Student: The target is an anti-anti-sigma factor from Pontibacter akesuensis, and the site is a mostly helical surface with adjoining loops.

Target: MGVAVQHMGDYSLVVADGHVDAADCQALGKAINQAGLSLHGNVWVDCERVASISTEALRAVLSLSSTADKTGVALVFYQLSPALKEVMRDSRLDSVLHIVPSIAEAGKMCRKGRGL

Starting nanobody: EVQLAESGGGLVEPGGSLRLSCAASGRFGRIYFLGWGRQAPGKQRELVATIIGEDFIIYVDSVKGRFTISRDNAKNTVYLQMNSLKPEDTAVYYCNADLKDSGGSITESWGQGTQVTVSS

A model of the two together, with the target as the first chain:
């Protein structure tokens, strides 16, 4: 139940854990703002340990994704559980959020997308 | 930009029913979240029922089985059918949406609210 941020040079790694609520999304928002100030603004969100996400957190994530798009920050989510993937598909938020299976796939997106 | 207009609130006895309506008008793009929140006296506002996307629906546990959310996309209208009302359902009910505004941002909007009172 929490969010931790590590700065990895080329990207910020956000590790989410447990039940994610709207307050947990503040750390993600800060990471996105910091990335928006750099030439290599990439934020990767590791969802492997996420058990659940509140409706309020989903709304916060969507707003943050919109902010990332407007500021040129590549925001990518990876390793969602099968249950969480189904929620994203059924809600059609997977058409808005950048969701990939692994960190290797996130790296492919970020290396090329920002430069274009 | 968007205007959300609620109707259908009122006074009802325990066990009774009400149907709330909310029409969205004005200039806006895609709606991502559409639903209802409520705020009882002295309490924080809580989301009650939400449609995410087209048809993915979430309710707060306290209303499951009693409340039903639905929408009419042609009219940009969302409804809340409230059955088996209890005194603890007494609150101001607000229509709520996250939608793309004219500037391309996803923004949250709330209506003015409609009072629901369940009096024993």
């Amino acid at each position: 139940m929490g969010v931790a941020v590590q700065h990895m040079g080329d990207y910020s790694l956000v590790v989410a854990d447990g039940h994610v609520d709207a307050a947990d999304c503040q750390a993600l928002g800060k990471a996105i703002n910091q990335a928006g100030l750099s030439l290599h603004g990439n934020v990767w969100v590791d969802c492997e340990r996420v058990a659940s996400i509140s409706t309020e957190a989903l709304r916060a994530v969507l707003s943050l994704s919109s902010t990332a798009d407007k500021t040129g920050v590549a925001l990518v989510f990876y390793q969602l559980s099968p249950a969480l993937k189904e929620v994203m598909r059924d809600s059609r938020l997977d058409s808005v959020l950048h969701i990939v299976p692994s960190i290797a796939e996130a790296g492919k997106m970020c290396r090329k997308g920002r430069g274009l | 930009e968007v205007q959300l207009a609620e109707s259908g609130g009122g006074l009802v006895e325990p066990g009774g029913s009400l149907r709330l309506s909310c029409a969205a008008s004005g200039r806006f793009g895609r709606i991502y979240f559409l639903g209802w929140g409520r705020q009882a006296p002295g309490k924080q506002r809580e989301l009650v029922a939400t449609i995410i996307g087209e048809d993915f629906i979430i309710y707060v546990d306290s209303v499951k089985g009693r409340f039903t959310i639905s929408r009419d996309n042609a009219k940009n209208t969302v409804y809340l059918q409230m059955n088996s009302l209890k005194p603890e359902d007494t609150a101001v009910y607000y229509c709520n949406a996250d939608l793309k505004d004219s500037g391309g941002s996803i923004t949250e909007s709330w209506g003015q609210g409609t009072q629901v009172t369940v009096s024993s």

Tutor: All structures and outcomes here are computed predictions, not measurements. Numbering is sequential along each chain, with no antibody scheme.

Student: Round one changes binder Ile52, in CDR2 against target Ser91 and Leu93, to His. What happens?

Tutor: It is expected to hurt, and no reliable pose emerges. A polar ring may suit that leucine poorly.

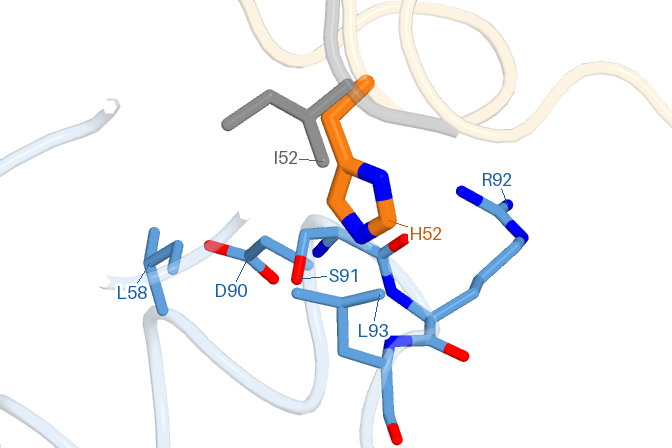
Ile52 to His near target Ser91 and Leu93, overlaid on the earlier pose, with the old side chain gray, the new orange and the target blue. Throughout, dashed lines are the polar contacts of just the one model drawn; the text counts only contacts that most of the models share.

Student: Next come Asp55 to Gln, Phe56 to Val, Gly103 to Pro and Ser105 to Lys. Asp55 pairs with target Arg92, Phe56 meets target Val87, Asp90 and Ser91, and the others graze target Lys70.

Tutor: This is a poorer predicted binder, of uncertain placement. Losing a charge pair and an aromatic ring could both matter.

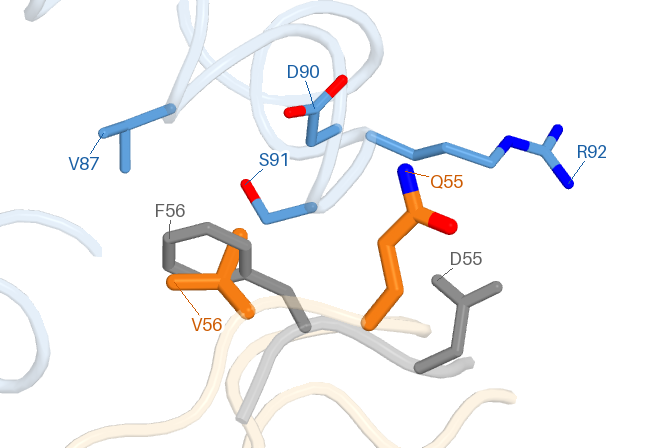
Phe56 to Val and Asp55 to Gln, near target Val87 and Arg92.

Student: What about Asp98 to Ala? This CDR3 aspartate forms a salt bridge with target Arg59.

Tutor: Binding is predicted to weaken, with no dependable pose, probably because alanine cannot balance the arginine's charge.

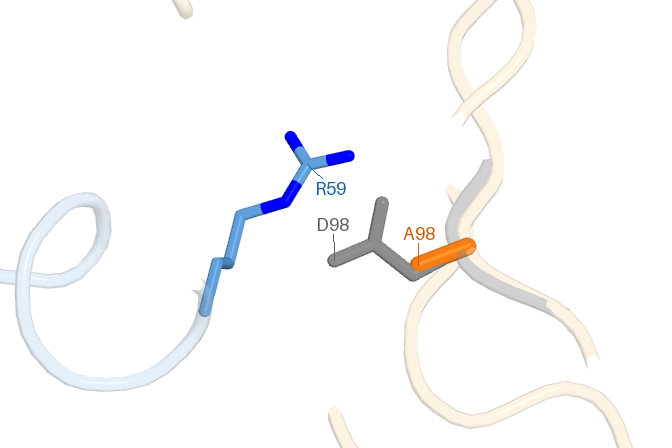
Asp98 to Ala beside target Arg59, on the earlier pose.

Student: And Ile57 to Ala, at a CDR2 position without steady target contact?

Tutor: The model finds it less likely to bind and cannot place it firmly. The contacts don't explain why.

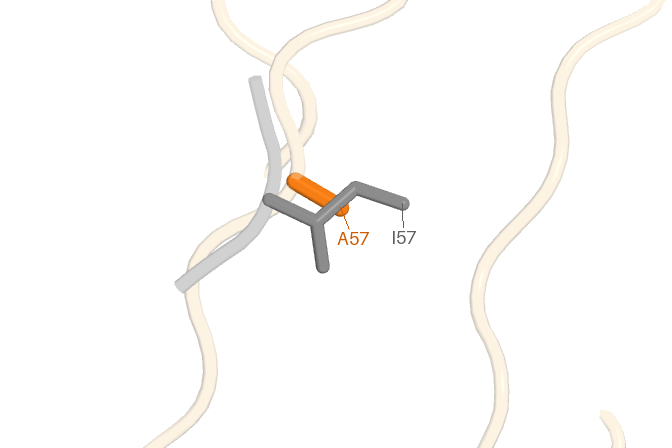
Ile57 to Ala, with no target residue nearby.

Student: Round five makes Arg30 to His, Glu54 to Ala, Ile58 to Asp and Thr107 to Ile. Arg30, in CDR1, brushes target Arg92, Ser95 and Val96. Glu54 rests on that arginine, Ile58 grazes target Thr55, and Thr107 has no steady partner.

Tutor: The modelled interface improves, making this the running best. His30 lies against target Arg92 and hydrogen-bonds to the backbone of target Ser91. Ala54's backbone bonds to target Asp90, and Asp58 bonds to both side chain and backbone of target Thr55. Ile107 stays uninvolved. The new hydrogen bonds plausibly help, though no mutation can be credited alone.

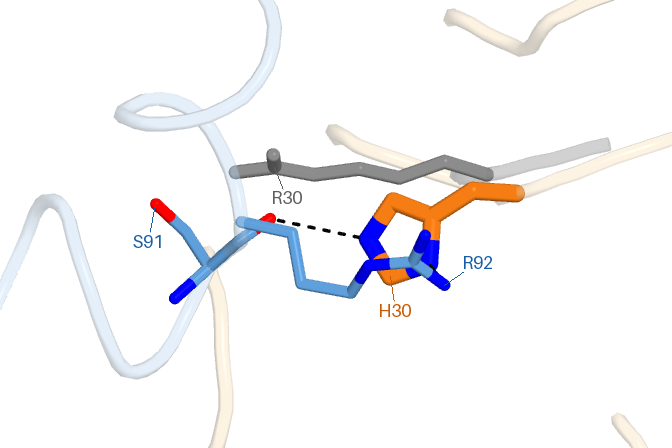
Arg30 to His near target Ser91 and Arg92, on the new pose.

Student: From there, Ile52 to Asp, Asp55 to Gly, Phe56 to Tyr and Glu108 to Asp? Ile52 and Phe56 now both touch target Thr55 and Leu58, Asp55 sits near target Asp90, and Glu108 pairs with target Arg59.

Tutor: Predicted binding is much weaker. Asp108 keeps the salt bridge and Tyr56 bonds to target Asp90, but Asp52 hardly reaches the target, and binder His30, Ala54 and Asp58 lose hydrogen bonds. A charge in a nonpolar spot may be responsible.

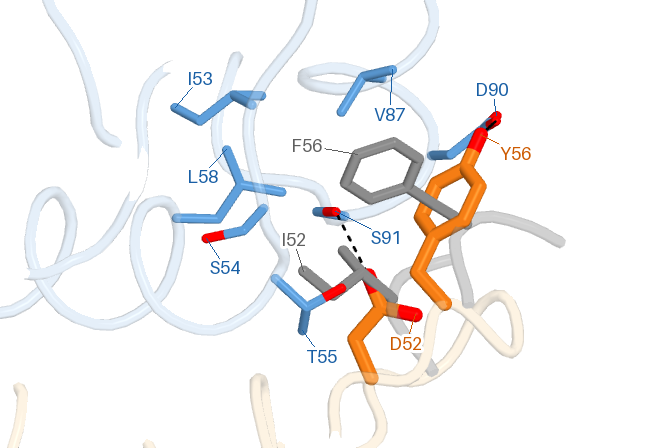
Phe56 to Tyr and Ile52 to Asp, near target Leu58 and Asp90.

Student: What of His30 to Arg, Tyr32 to Phe, Phe56 to Tyr and Ile57 to Thr? His30 holds target Ser91, and Tyr32 covers target Leu62, Arg92, Leu93 and Val96. Phe56 meets target Ile53, Thr55, Leu58 and Val87, while Ile57 skims that threonine.

Tutor: They are expected to hurt badly. Arg30 bonds to target Arg92 and Ser95 instead, Phe32 keeps only target Leu62 and Val96, and Tyr56 loses target Ile53. Thinner packing may contribute, but no single cause is isolated.

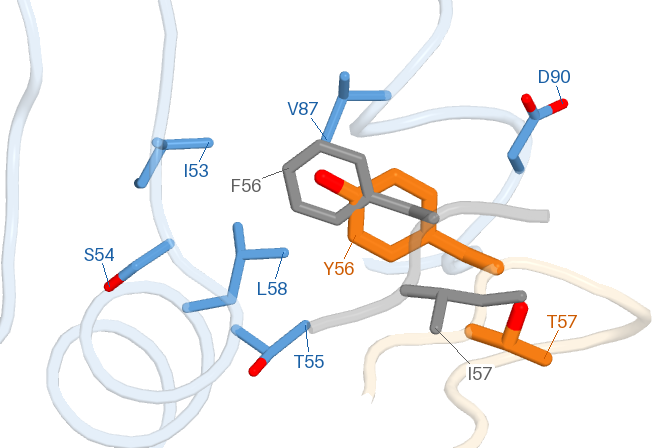
Phe56 to Tyr and Ile57 to Thr, near target Thr55 and Val87.

Student: Round eight is Ile52 to Leu alone, where isoleucine contacts target Thr55 and Leu58.

Tutor: It is predicted to bind more tightly and is carried forward. Leu52 settles against target Ser91 and Leu93, and binder Asp55 no longer crowds the like-charged target Asp90, though Ala54's hydrogen bond goes. Branching farther from the backbone may fit this spot better.

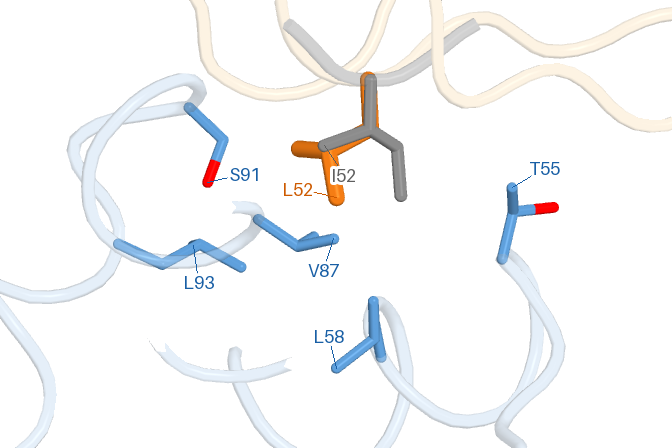
Ile52 to Leu among target Leu58, Ser91 and Leu93.

Student: Then Phe33 to Arg, Asp58 to Ile and Asp98 to Lys? Phe33 spans target Thr55, Leu58, Arg59, Leu62 and Leu93, and the aspartates hold target Thr55 and Arg59, respectively.

Tutor: By the model, binding is far less likely, with no trustworthy pose. Two new positive charges beside target Arg59 probably repel it.

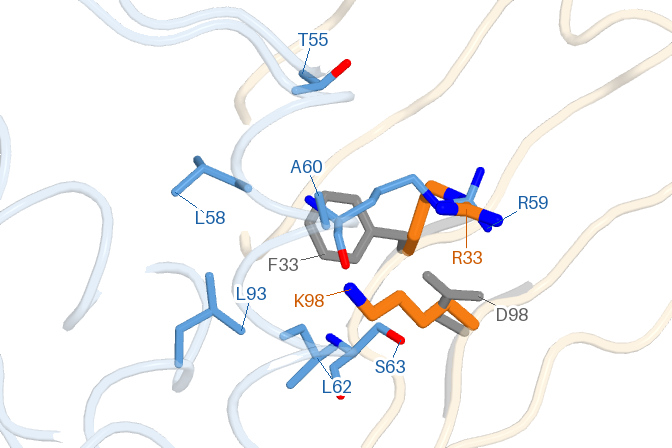
Phe33 to Arg and Asp98 to Lys around target Arg59, on the earlier pose.

Student: Next are Leu52 to Arg, Phe56 to Trp, Ala97 to Gly and Ile106 to Gly. Leu52 and Phe56 cover the patch around target Leu93 and Val87, Ala97 grazes target Arg59, and Ile106 meets target Leu62 and Ser66.

Tutor: That gives a much poorer predicted binder with no settled placement. Bulkier residues may crowd the patch, while glycines may loosen CDR3.

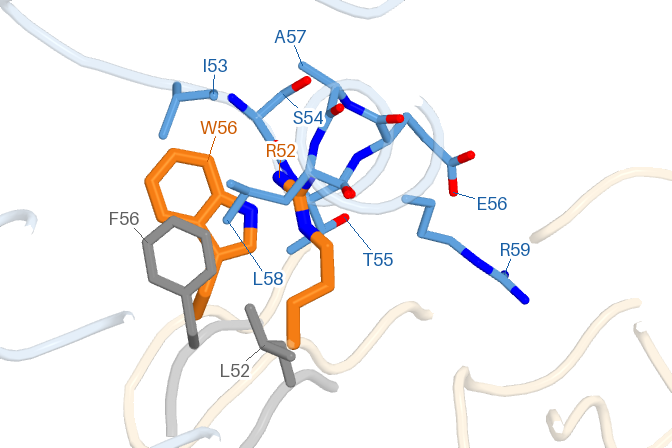
Phe56 to Trp and Leu52 to Arg near target Thr55 and Leu58, on the earlier pose.

Student: How does Asp98 to Val fare, at the salt bridge to target Arg59?

Tutor: The modelled interface deteriorates sharply. The nanobody sits differently, with Val98 just brushing target Val15. As with alanine, the missing charge is the likely cause.

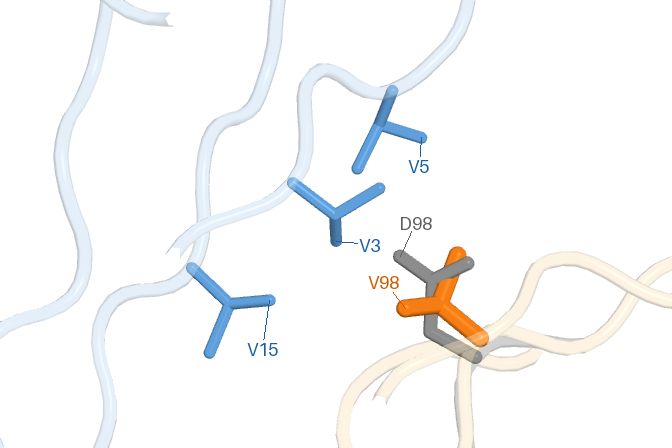
Asp98 to Val near target Val15, on the new pose.

Student: And Phe28 to Ile, in CDR1, with no lasting target contact?

Tutor: It is expected to hurt. Isoleucine has no steady partner either, so the contacts offer no explanation.

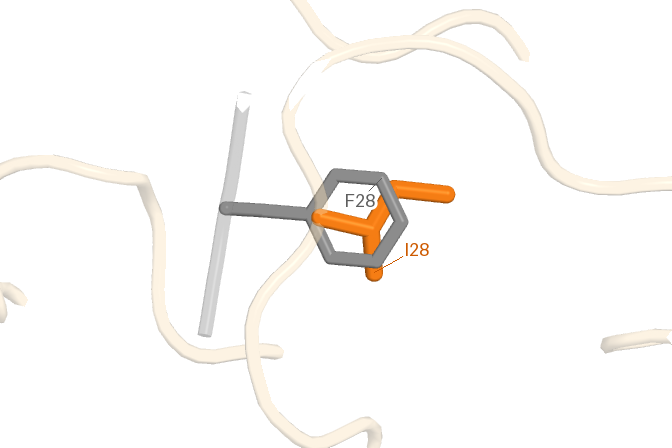
Phe28 to Ile, with no target residue in range.

Student: Round thirteen combines Gly29 to Ser, Phe56 to Tyr and Ile57 to Asn. Gly29 lacks a partner, Phe56 lies against target Ile53, Thr55, Leu58 and Val87, and Ile57 skims the threonine.

Tutor: This better predicted binder becomes the running best. Tyr56 keeps most of the packing and hydrogen-bonds to the backbone of target Ile53, while Ala54 regains its bond. Ser29 and Asn57 make little or no contact. The hydroxyl may help in this setting, but Tyr56 also appears in two losing combinations and is never tested alone.

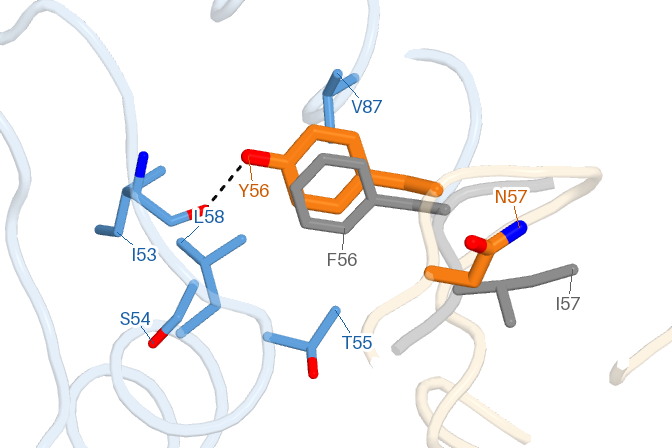
Phe56 to Tyr and Ile57 to Asn, near target Ile53 and Thr55.

Student: Now Tyr32 to Phe, Leu52 to Thr, Ala54 to Gly and Asp98 to Glu? The first two share target Leu93, Ala54 bonds to target Asp90, and Asp98 pairs with target Arg59.

Tutor: Weaker binding is predicted. Glu98 keeps the salt bridge, and Thr52 and Gly54 bond to target Asp90. However, neither Phe32 nor Thr52 reaches target Leu93, and binder His30 loses its hydrogen bonds, which may outweigh the gains.

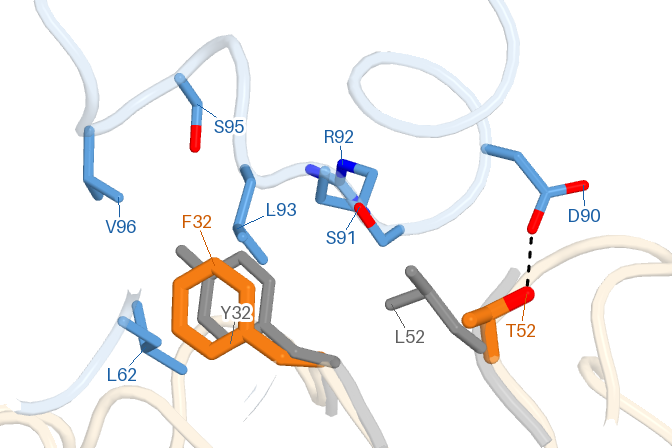
Tyr32 to Phe and Leu52 to Thr, near target Asp90 and Leu93.

Student: What about Asn57 to Tyr, Asp58 to Asn and Asp98 to Val? Asn57 grazes target Thr55, Asp58 bonds to it twice, and Asp98 holds target Arg59.

Tutor: The design is far less likely to bind, by the model. The pose shifts, putting Asn58 on target Met8 and Val98 on target Gln6. Losing the salt bridge could be enough, judging by Val98 alone.

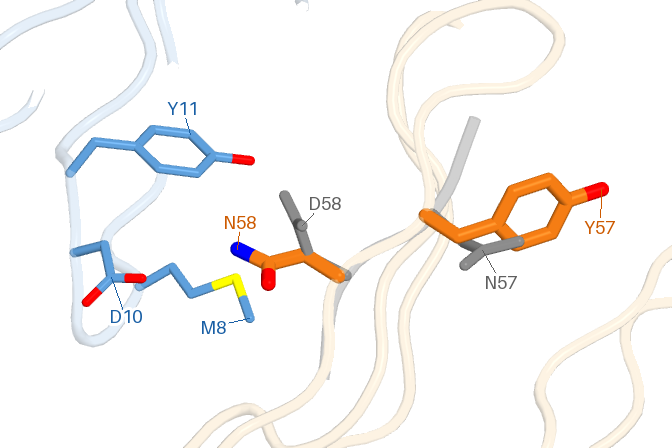
Asp58 to Asn and Asn57 to Tyr near target Met8, on the new pose.

Student: Then Phe33 to Asp, Tyr56 to Phe and Asn57 to Val? Phe33 covers target Leu58, Leu62 and Leu93, Tyr56 bonds to target Ile53, and Asn57 brushes target Thr55.

Tutor: These are expected to hurt greatly, and no clear pose forms. Burying an acid among leucines is probably costly, and Phe56 lacks the bonding hydroxyl.

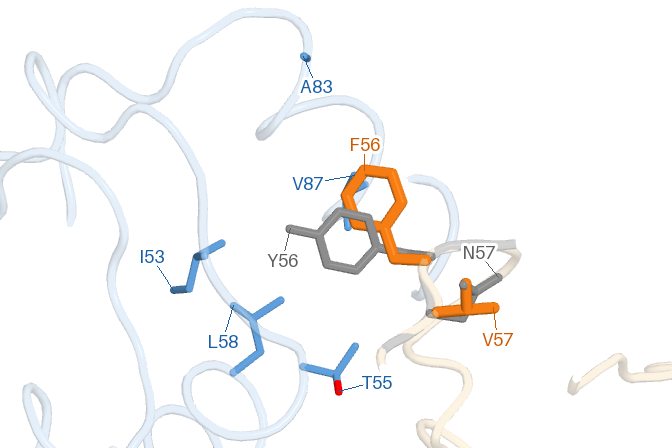
Tyr56 to Phe and Asn57 to Val near target Ile53 and Thr55, on the earlier pose.

Student: Round seventeen has Tyr32 to Asp, Phe33 to Tyr, Ala54 to Tyr and Asp58 to Leu. The two original rings cover target Leu62 and Leu93, while Ala54 and Asp58 bond to target Asp90 and Thr55.

Tutor: It is a far poorer predicted binder, without a reliable pose. Disturbed aromatic packing and the loss of Asp58's hydrogen bonds are plausible reasons.

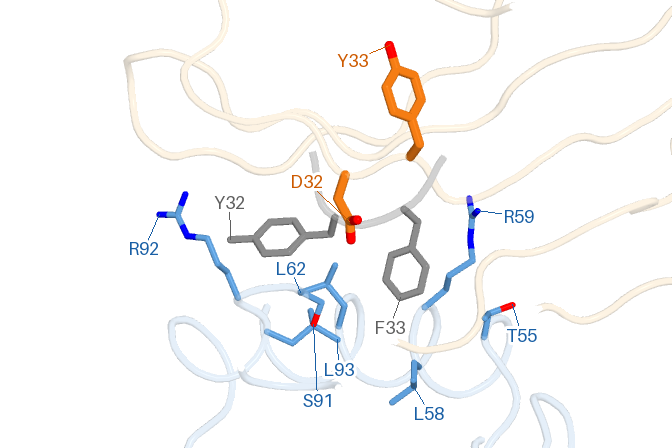
Tyr32 to Asp and Phe33 to Tyr near target Leu62 and Leu93, on the earlier pose.

Student: And His30 to Gly alone? The histidine bonds to target Ser91 and Arg92.

Tutor: The modelled interface deteriorates severely. Gly30 makes no steady contact, and binder Ala54 and Asp58 each lose a hydrogen bond, suggesting that histidine helps seat the nanobody.

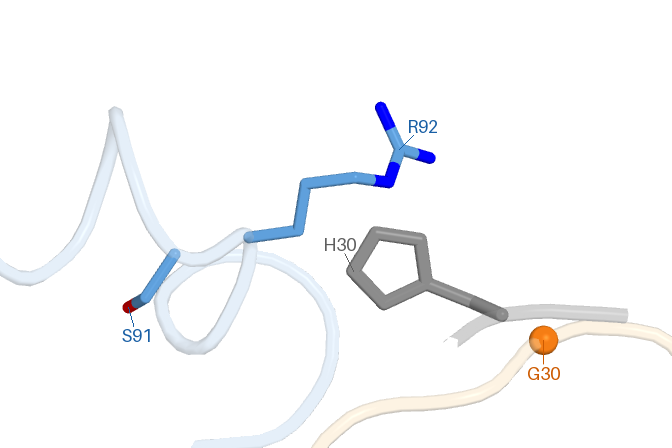
His30 to Gly beside target Ser91 and Arg92.

Student: What of His30 to Tyr, Tyr32 to Trp and Tyr56 to Asn? His30 and Tyr32 both touch target Arg92, and Tyr56 rests on target Thr55, Leu58 and Val87.

Tutor: The variant is predicted to bind much more weakly. Tyr30 and Trp32 bond to the target backbone and Asn56 to target Thr55, but Tyr56's packing disappears, as do hydrogen bonds from binder Ala54 and Asp58. The new bonds apparently cannot compensate.

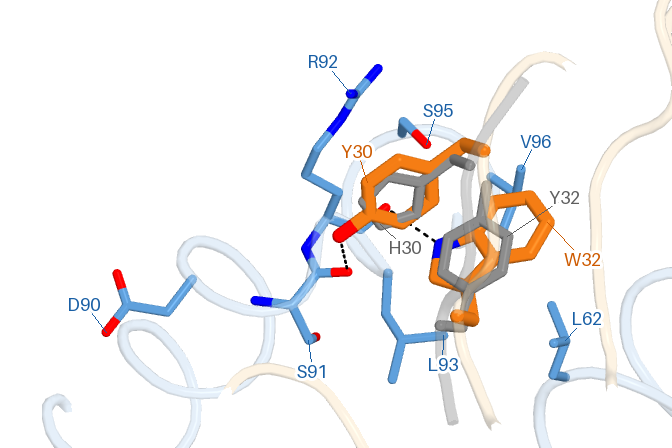
Tyr32 to Trp and His30 to Tyr, near target Ser91, Arg92 and Val96.

Student: Which design comes out best overall?

Tutor: The one from round thirteen, a far better predicted binder than the start. It carries Gly29 to Ser, Arg30 to His, Ile52 to Leu, Glu54 to Ala, Phe56 to Tyr, Ile57 to Asn, Ile58 to Asp and Thr107 to Ile.

Its sequence: EVQLAESGGGLVEPGGSLRLSCAASGRFSHIYFLGWGRQAPGKQRELVATILGADYNDYVDSVKGRFTISRDNAKNTVYLQMNSLKPEDTAVYYCNADLKDSGGSIIESWGQGTQVTVSS

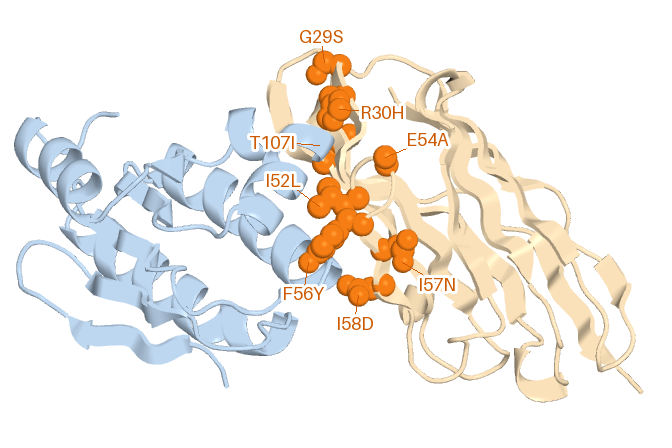
The final complex, with the target pale blue, the binder pale orange and the changed side chains as orange spheres.

Student: So what does this target want from a binder?

Tutor: The predictions favor a nonpolar core of aromatic Tyr32, Phe33 and Tyr56 with aliphatic Leu52, covering target Leu58, Leu62, Val87, Leu93 and Val96. Around it they favor hydrogen bonds from binder His30 to target Ser91 and Arg92, Asp58 to target Thr55, Tyr56 to target Ile53, and Ala54's backbone to target Asp90. Target Arg59 is best met by an acid at binder position 98, alongside Asn96 and Glu108.

They disfavor charged or strongly polar residues in the core, removing the acid at 98, and stripping the side chain from 30. Even binder positions without steady contacts, such as 28, can be costly to change.